The target was acylphosphatase.

Target sequence: MKRKRLTIHGRVQGVGFRAAAKQKADYLGICGWVKNQPDGTVLMEAEGEETVLNTFVDEISKGPTPFSSIRHIDQEDREDSKQHNKFKVIH

Starting nanobody, numbered sequentially rather than by an antibody scheme: QVQLVESGGGLVQAGGSLRLSCAASGFTISTYNVYWYRQAPGKEREWVAAIENIRGRKEYADSVKGRFTISRDNAKNTVYLQMNSLKPEDTAVYYCYVDSRPEYWGQGTQVTVSA

The predicted pose of the binder on its target:
């Protein structure tokens, strides 16, 4: 079980990113949350099995909606034992 | 008050057509990208179609390309989804969505396609 904090830079707000991230997370069984930040980035926490989590991050990095583009993702490994039961869009 | 209200759902036989409407109030819909999603029983919500606010570019999921057409009528502040050649697999609740701050979802409209 691995957990990552992601700060996602690019054309990522107003482009359906949060809904698409939830769709992919639910499909893959990834738990956590995603929110828009006041600075224009998207902040996300994602947890799951390492291989599945890496797949999720890779798919997010490709731009999960037709109108989004990813410039850069800051990733931070989180190894705390905190667990999420689902993936939420938060505000 | 900001609202998105879907309408136009119903029961239709396979091969038939429906037009869904997403009427916006409290904001100008043409200033946002607008997305149609659907959720079939027992499945996760999935993206179906989108229309871009600036360029008006239209995009579709592979499963609906050539059968569904998204469009926008700015005078009526409404986005449409024309669904042709409907299949039982298209049965779902259809939602319109705007990724604004805060984000808005419509209430959903049921589409049921019988064999």
């Amino acid at each position: 079980m691995k957990r990552k904090r992601l700060t996602i830079h690019g054309r990522v707000q107003g482009v359906g990113f949060r809904a698409a991230a939830k769709q992919k997370a639910d499909y893959l069984g990834i738990c956590g949350w995603v929110k828009n930040q006041p600075d224009g980035t998207v902040l996300m926490e994602a947890e799951g099995e390492e291989t599945v989590l890496n797949t999720f991050v890779d798919e997010i990095s490709k731009g999960p909606t037709p109108f989004s583009s990813i410039r850069h993702i800051d990733q931070e490994d989180r190894e705390d034992s905190k667990q999420h039961n689902k993936f939420k869009v938060i505000h | 008050q900001v609202q998105l209200v879907e309408s136009g759902g119903g029961l239709v036989q396979a091969g038939g057509s429906l037009r869904l409407s997403c009427a916006a109030s409290g904001f100008t819909i043409s200033t946002y990208n607008v997305y149609w999603y659907r959720q079939a029983p027992g499945k996760e919500r999935e993206w179906v179609a989108a229309i871009e606010n600036i360029r008006g570019r239209k995009e579709y999921a592979d499963s609906v390309k050539g059968r569904f057409t998204i469009s926008r009528d700015n005078a009526k502040n409404t986005v449409y989804l024309q669904m042709n050649s409907l299949k039982p697999e298209d049965t779902a609740v259809y939602y319109c969505y705007v990724d604004s701050r805060p984000e808005y979802w419509g209430q959903g409209t049921q589409v049921t396609v019988s064999a």

Every structure and every effect on binding described here came from computation, not from experiment.

Trial 1 made three replacements in the starting nanobody: T to R at position 31, I to T at position 54 and P to Y at position 102. Predicted binding strength seemed level with the parent, the best design so far, which was therefore kept. Positions 31 (CDR1) and 54 (CDR2) made no lasting contact before or after. In CDR3, the new Y102 rested against the target's H91 and the binder's E103 reached the target's V89, but the added contact brought no net gain.

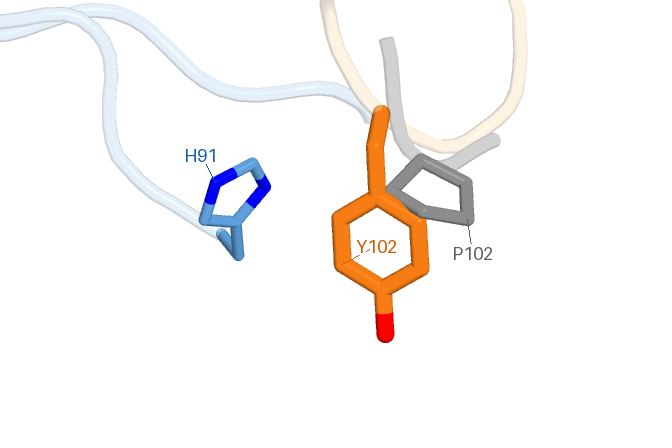
P to Y at position 102 beside the target's H91, with the old side chain gray, the new one orange and target residues blue. Throughout, dashed lines are the polar contacts of just the one model drawn; only those that persist from model to model count as bonds in the text.

Trial 2 altered the binder by Y to L at position 97, in CDR3. Its predicted grip loosened. Y97 had lain against the target's helical A19, whereas the variant could not be placed reliably. A broad ring may cover a small alanine better than a branched side chain does.

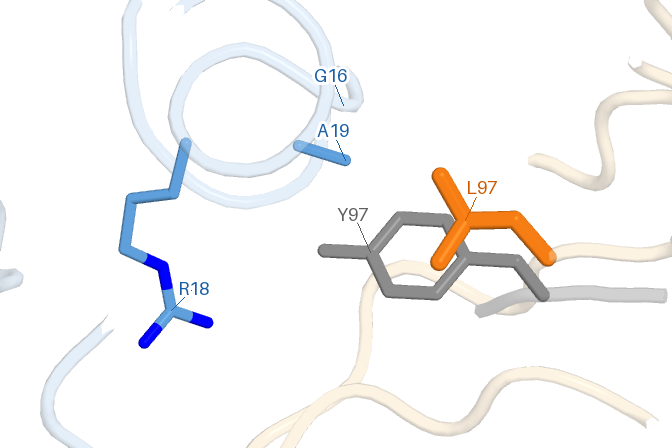
Y to L at position 97, with the target's G16, R18 and A19.

Trial 3 combined A to M at position 50, E to Y at position 52 and R to W at position 57, a predicted regression from the parent. All three original CDR2 residues had touched the target's F67. E52 had also formed a salt bridge with the target's R11, and R57 a hydrogen bond to the backbone of its P66. No dependable pose emerged. Crowding or lost polar contacts could have been responsible, and no single replacement could be blamed.

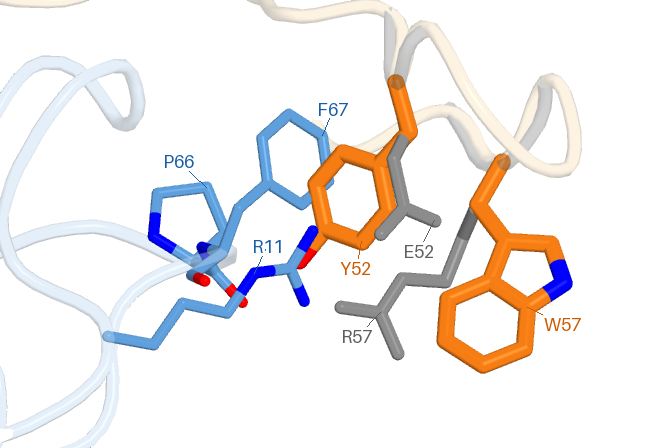
E to Y at position 52 and R to W at position 57, laid onto the parent's pose near the target's R11, P66 and F67.

In trial 4, with E to L at position 103, predicted binding strength seemed lower than for the parent. E103, in CDR3, had lain against the target's R18 and H91 and paired with the charge of R18. The variant's placement was uncertain, but leucine cannot make that salt bridge, which suggested that the charge mattered.

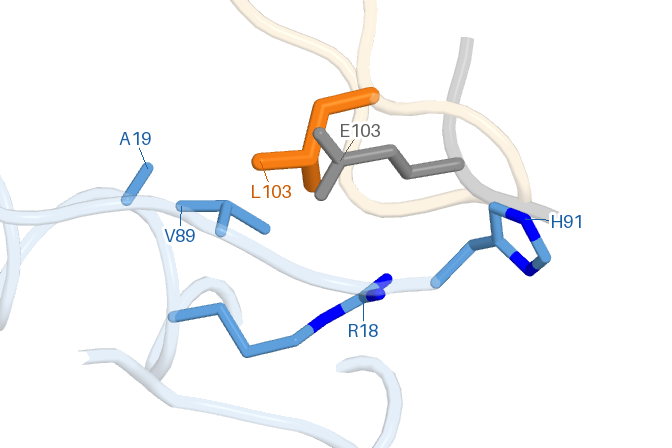
E to L at position 103, with the target's R18, A19, V89 and H91.

Trial 5 introduced N to R at position 33, in CDR1, and the modelled hold weakened. N33 had hydrogen-bonded to the backbone of the target's G14 while touching its F67. The arginine variant found no convincing pose, perhaps because a long, charged side chain did not fit so close to the target's backbone.

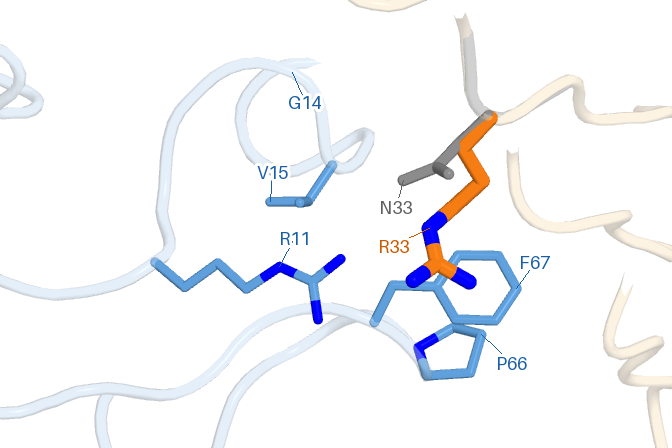
N to R at position 33, laid onto the parent's pose near the target's G14, V15 and F67.

Trial 6, E to D at position 52, was a computed step back from the parent. Aspartate kept the charge but shortened the side chain that had reached the target's R11 and F67. Lost reach was a possible cause, although the variant's pose was too uncertain to show it.

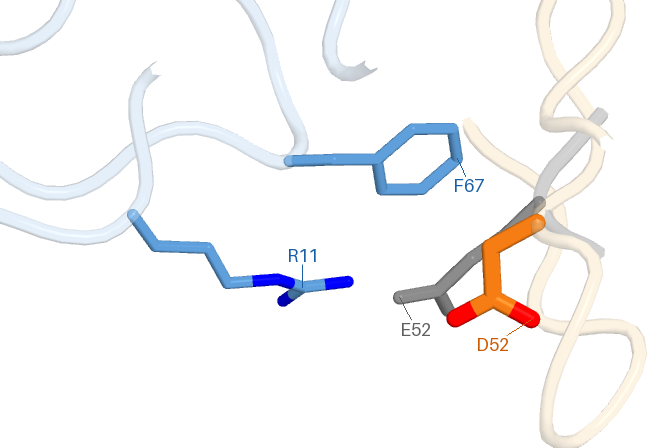
E to D at position 52, with the target's R11 and F67.

For trial 7, R to E at position 101, predicted binding strength seemed higher than for the parent. This CDR3 arginine had hydrogen-bonded to the backbone of the target's Q37. Glutamate instead formed a salt bridge with the target's R18 and hydrogen bonds to its N36 and H91. Reversing the charge probably helped by offering R18 a partner in place of another positive group. This variant became the parent.

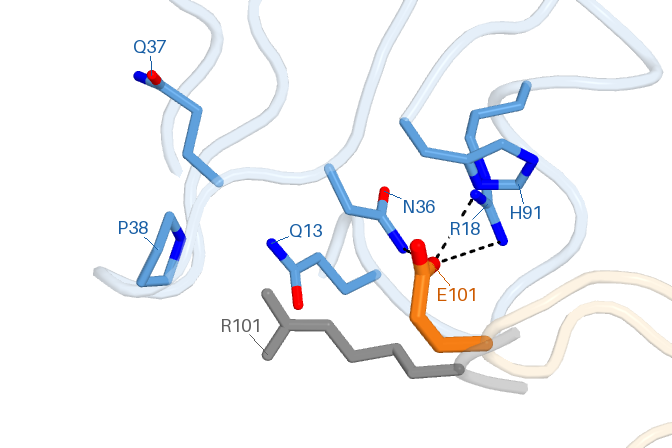
R to E at position 101, with the target's R18, N36, Q37 and H91.

Trial 8 altered the binder by I to G at position 51, Y to V at position 97 and P to L at position 102. Its predicted grip loosened greatly. I51, in CDR2, had only grazed the target's F67, and P102 its H91, while Y97 had covered its A19. No trustworthy pose remained. Losing the ring at 97 echoed trial 2, but the other replacements could also have disturbed the shape of the loops.

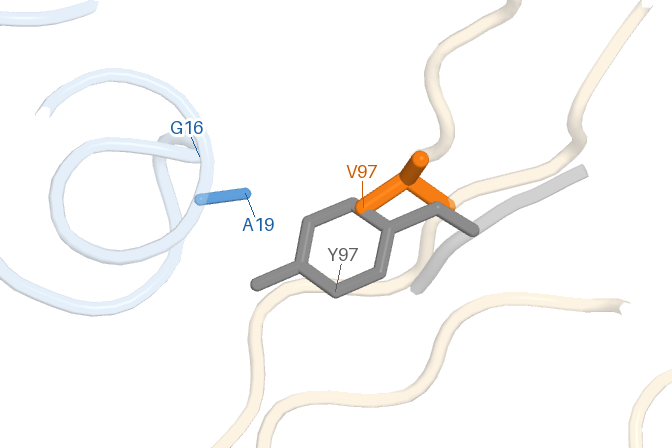
Y to V at position 97, with the target's G16 and A19.

Trial 9 brought together Y to V at position 35, E to S at position 59 and Y to W at position 97, a large predicted regression. Y35, in CDR1, had hydrogen-bonded to the backbone of the target's V15 and G16 and packed against both and F67. E59, in CDR2, had lain against the target's P66 and F67. The variant could not be positioned with confidence. Shrinking these side chains may have left gaps, so tryptophan at 97 could not be judged separately.

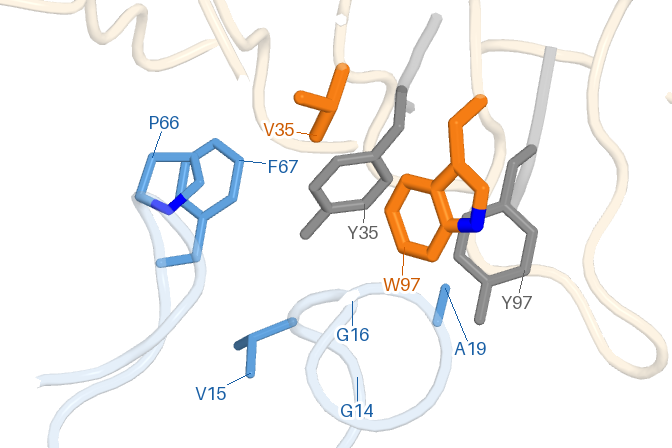
Y to V at position 35 and Y to W at position 97, with the target's V15, G16, A19, P66 and F67.

In trial 10, with E to Q at position 52, Y to L at position 97 and D to S at position 99, predicted binding strength seemed far lower than for the parent. D99, in CDR3, had hydrogen-bonded to the backbone of the target's V15, G16 and F17 and formed a salt bridge with its R18. A carboxylate suits such a run of backbone NH groups, and serine would be a poor substitute. However, the charge at 52 and the ring at 97 went too, and without a reliable pose the cause stayed open.

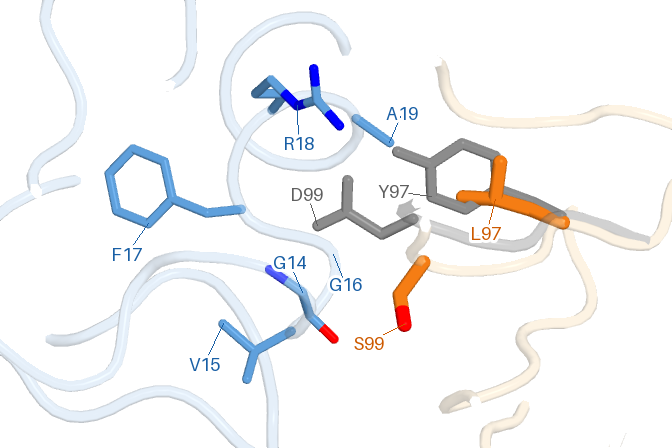
D to S at position 99 and Y to L at position 97, laid onto the parent's pose along the target's G14 to A19.

Trial 11 introduced Y to R at position 35, and the modelled hold weakened sharply. No credible arrangement replaced the tyrosine's contacts with the target's V15, G16 and F67. A flexible, positive side chain probably suited neither that nonpolar surface nor the nearby backbone NH groups.

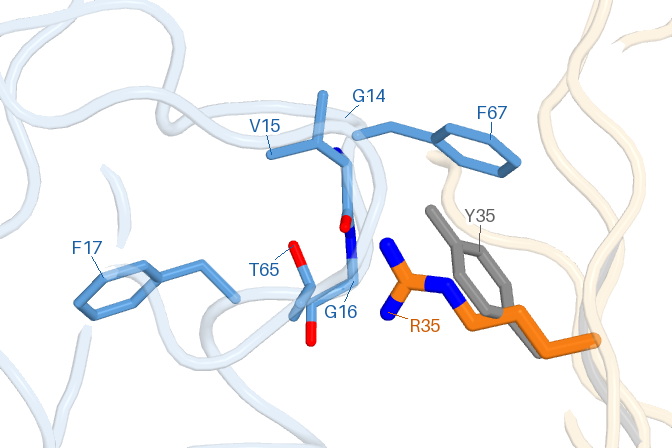
Y to R at position 35, laid onto the parent's pose near the target's V15, G16 and F67.

Trial 12, Y to F at position 35, was a predicted improvement on the parent. Phenylalanine gave up the backbone hydrogen bonds but still packed against the target's V15, G16 and F67. The ring therefore seemed to be what counted here, and the hydroxyl may not have repaid the cost of shedding its water. F35 was carried forward alongside E101.

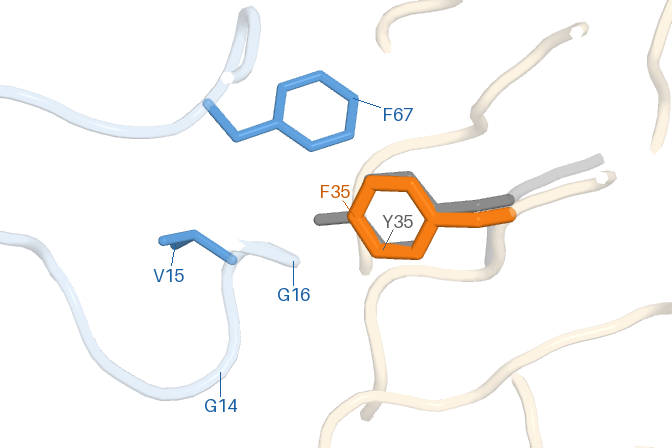
Y to F at position 35, with the target's V15, G16 and F67.

Trial 13 repeated E to D at position 52 on this parent, and predicted binding strength seemed unchanged. D52 still touched the target's F67 but lost the salt bridge with its R11. That bridge was apparently dispensable here, although the same replacement had hurt in trial 6. The parent kept E52.

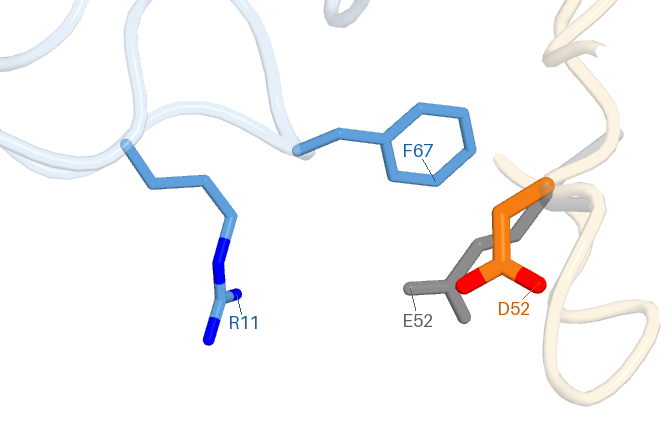
E to D at position 52, with the target's R11 and F67.

Trial 14 altered the binder by E to L at position 52. Its predicted grip loosened markedly. Leucine touched the target's F67, but the salt bridge disappeared, the binder's N33 and R57 came away from F67, and its framework E44 left the target's D26. Since aspartate had lost the same bridge harmlessly, the likelier problem was a nonpolar side chain unsettling its neighbours.

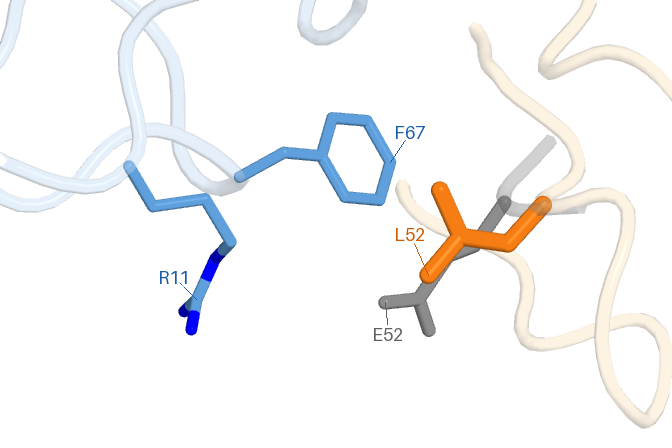
E to L at position 52, with the target's R11 and F67.

Trial 15, P to Y at position 102 alone, was a computed regression from the parent. Tyrosine made fuller contact with the target's H91. However, the binder's E101 lost its salt bridge to the target's R18 and its hydrogen bond to N36, gaining a bond to R18 through its own backbone, and the framework Y37 left the target's A19. The new packing seemed not to cover those losses.

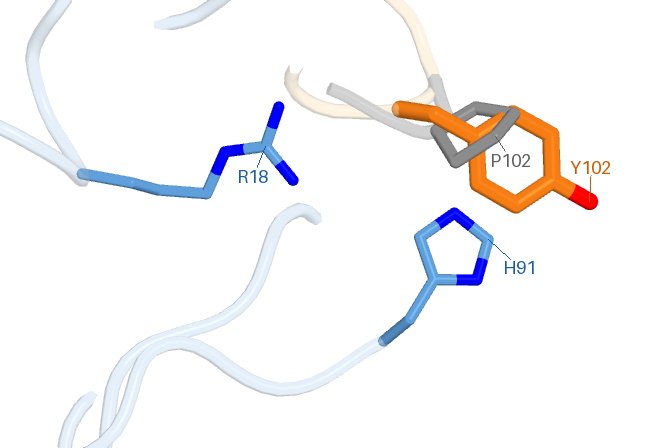
P to Y at position 102, with the target's R18 and H91.

For trial 16, Y to I at position 97, predicted binding strength seemed far lower than for the parent. Like leucine, isoleucine left no well-defined pose. The two single replacements suggested that covering the target's A19 took a flat ring, and that being hydrophobic was not enough.

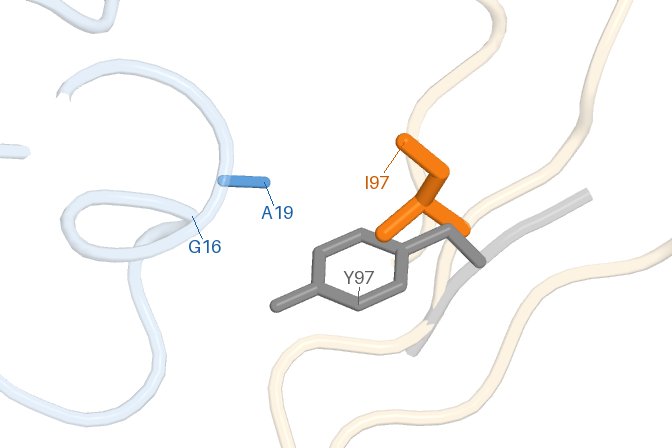
Y to I at position 97, with the target's G16 and A19.

Trial 17 introduced Y to F at position 32, N to T at position 33 and P to Y at position 102, and the modelled hold weakened greatly. Position 32, in CDR1, had no steady contact either way, and Y102 met the target's H91. T33 still touched the target's F67 but lacked the bond to its G14. The binder's F35 also left F67, and D99 lost backbone bonds to the target's G14 and F17. The shorter threonine may have disturbed this network, though it was not tried alone.

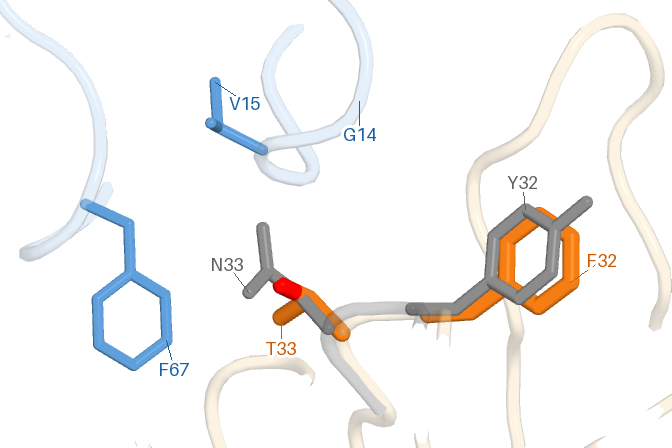
N to T at position 33 and Y to F at position 32, with the target's G14, V15 and F67.

Trial 18 combined F to Y at position 35, Y to F at position 97 and P to Y at position 102, a predicted advance on the parent. Y35 now hydrogen-bonded to the backbone of the target's V15 and P66 and packed against both and F67. F97 covered the target's G16 as well as A19, and Y102 lay against its H91. The framework contacts shifted too: E44 moved from the target's D26, a like charge, to its Y27, R45 took over from W47 in bonding to its Q23, and Y37 left its A19. The replacements may have reseated the binder together, since neither Y35 nor Y102 had been preferred alone. All three were carried forward.

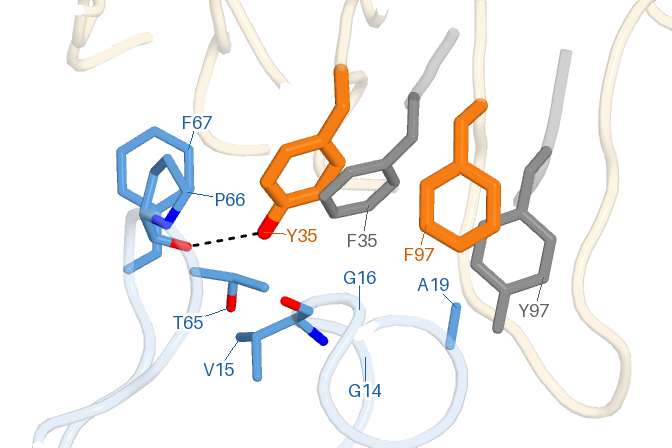
F to Y at position 35 and Y to F at position 97, with the target's V15, G16, A19, P66 and F67.

In trial 19, with Y to P at position 102, predicted binding strength seemed far lower than for the parent. Proline still touched the target's H91, and the binder's E101 regained its side-chain bonds to the target's R18 and N36. But E101 lost its backbone bond to R18, E103 lost its salt bridge to R18, and F97 left the target's G16. Y102 thus mattered alongside Y35 and F97, perhaps by shaping CDR3, despite having hurt in trial 15.

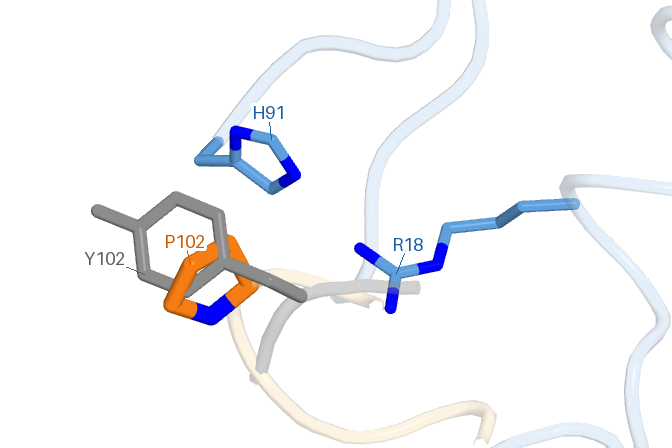
Y to P at position 102, with the target's R18 and H91.

The best design was that of trial 18, predicted to bind far better than the start. Its net replacements were Y to F at position 97, R to E at position 101 and P to Y at position 102.

Final sequence: QVQLVESGGGLVQAGGSLRLSCAASGFTISTYNVYWYRQAPGKEREWVAAIENIRGRKEYADSVKGRFTISRDNAKNTVYLQMNSLKPEDTAVYYCFVDSEYEYWGQGTQVTVSA

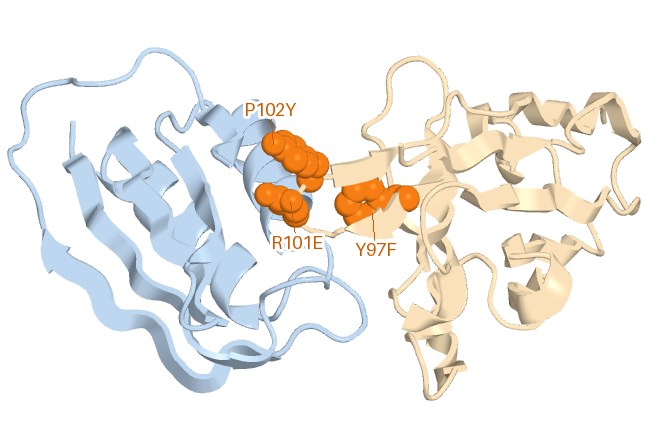
The whole final complex, with the target pale blue, the binder pale orange and side chains that differ from the start as orange spheres.

For this target, the predictions favored an acidic CDR3 around its R18. The binder's D99 bonded to the target's G14 to G16 backbone, D99 and E103 paired with R18, and glutamate was preferred to arginine at 101. They also favored aromatic rings at binder position 35, against the target's V15 and F67, and at 97, over its A19. Around F67, the preferred designs kept N33 and an acidic residue at 52, supported by A50, R57 and E59, though those three were never varied alone.

The predictions disfavored arginine at 33 or 35, branched aliphatic side chains at 97, leucine at 52 or 103, and enlarging several CDR2 residues at once. Tyrosine at 102, against the target's H91, was favored only in the company of Y35 and F97, so those positions are best considered together.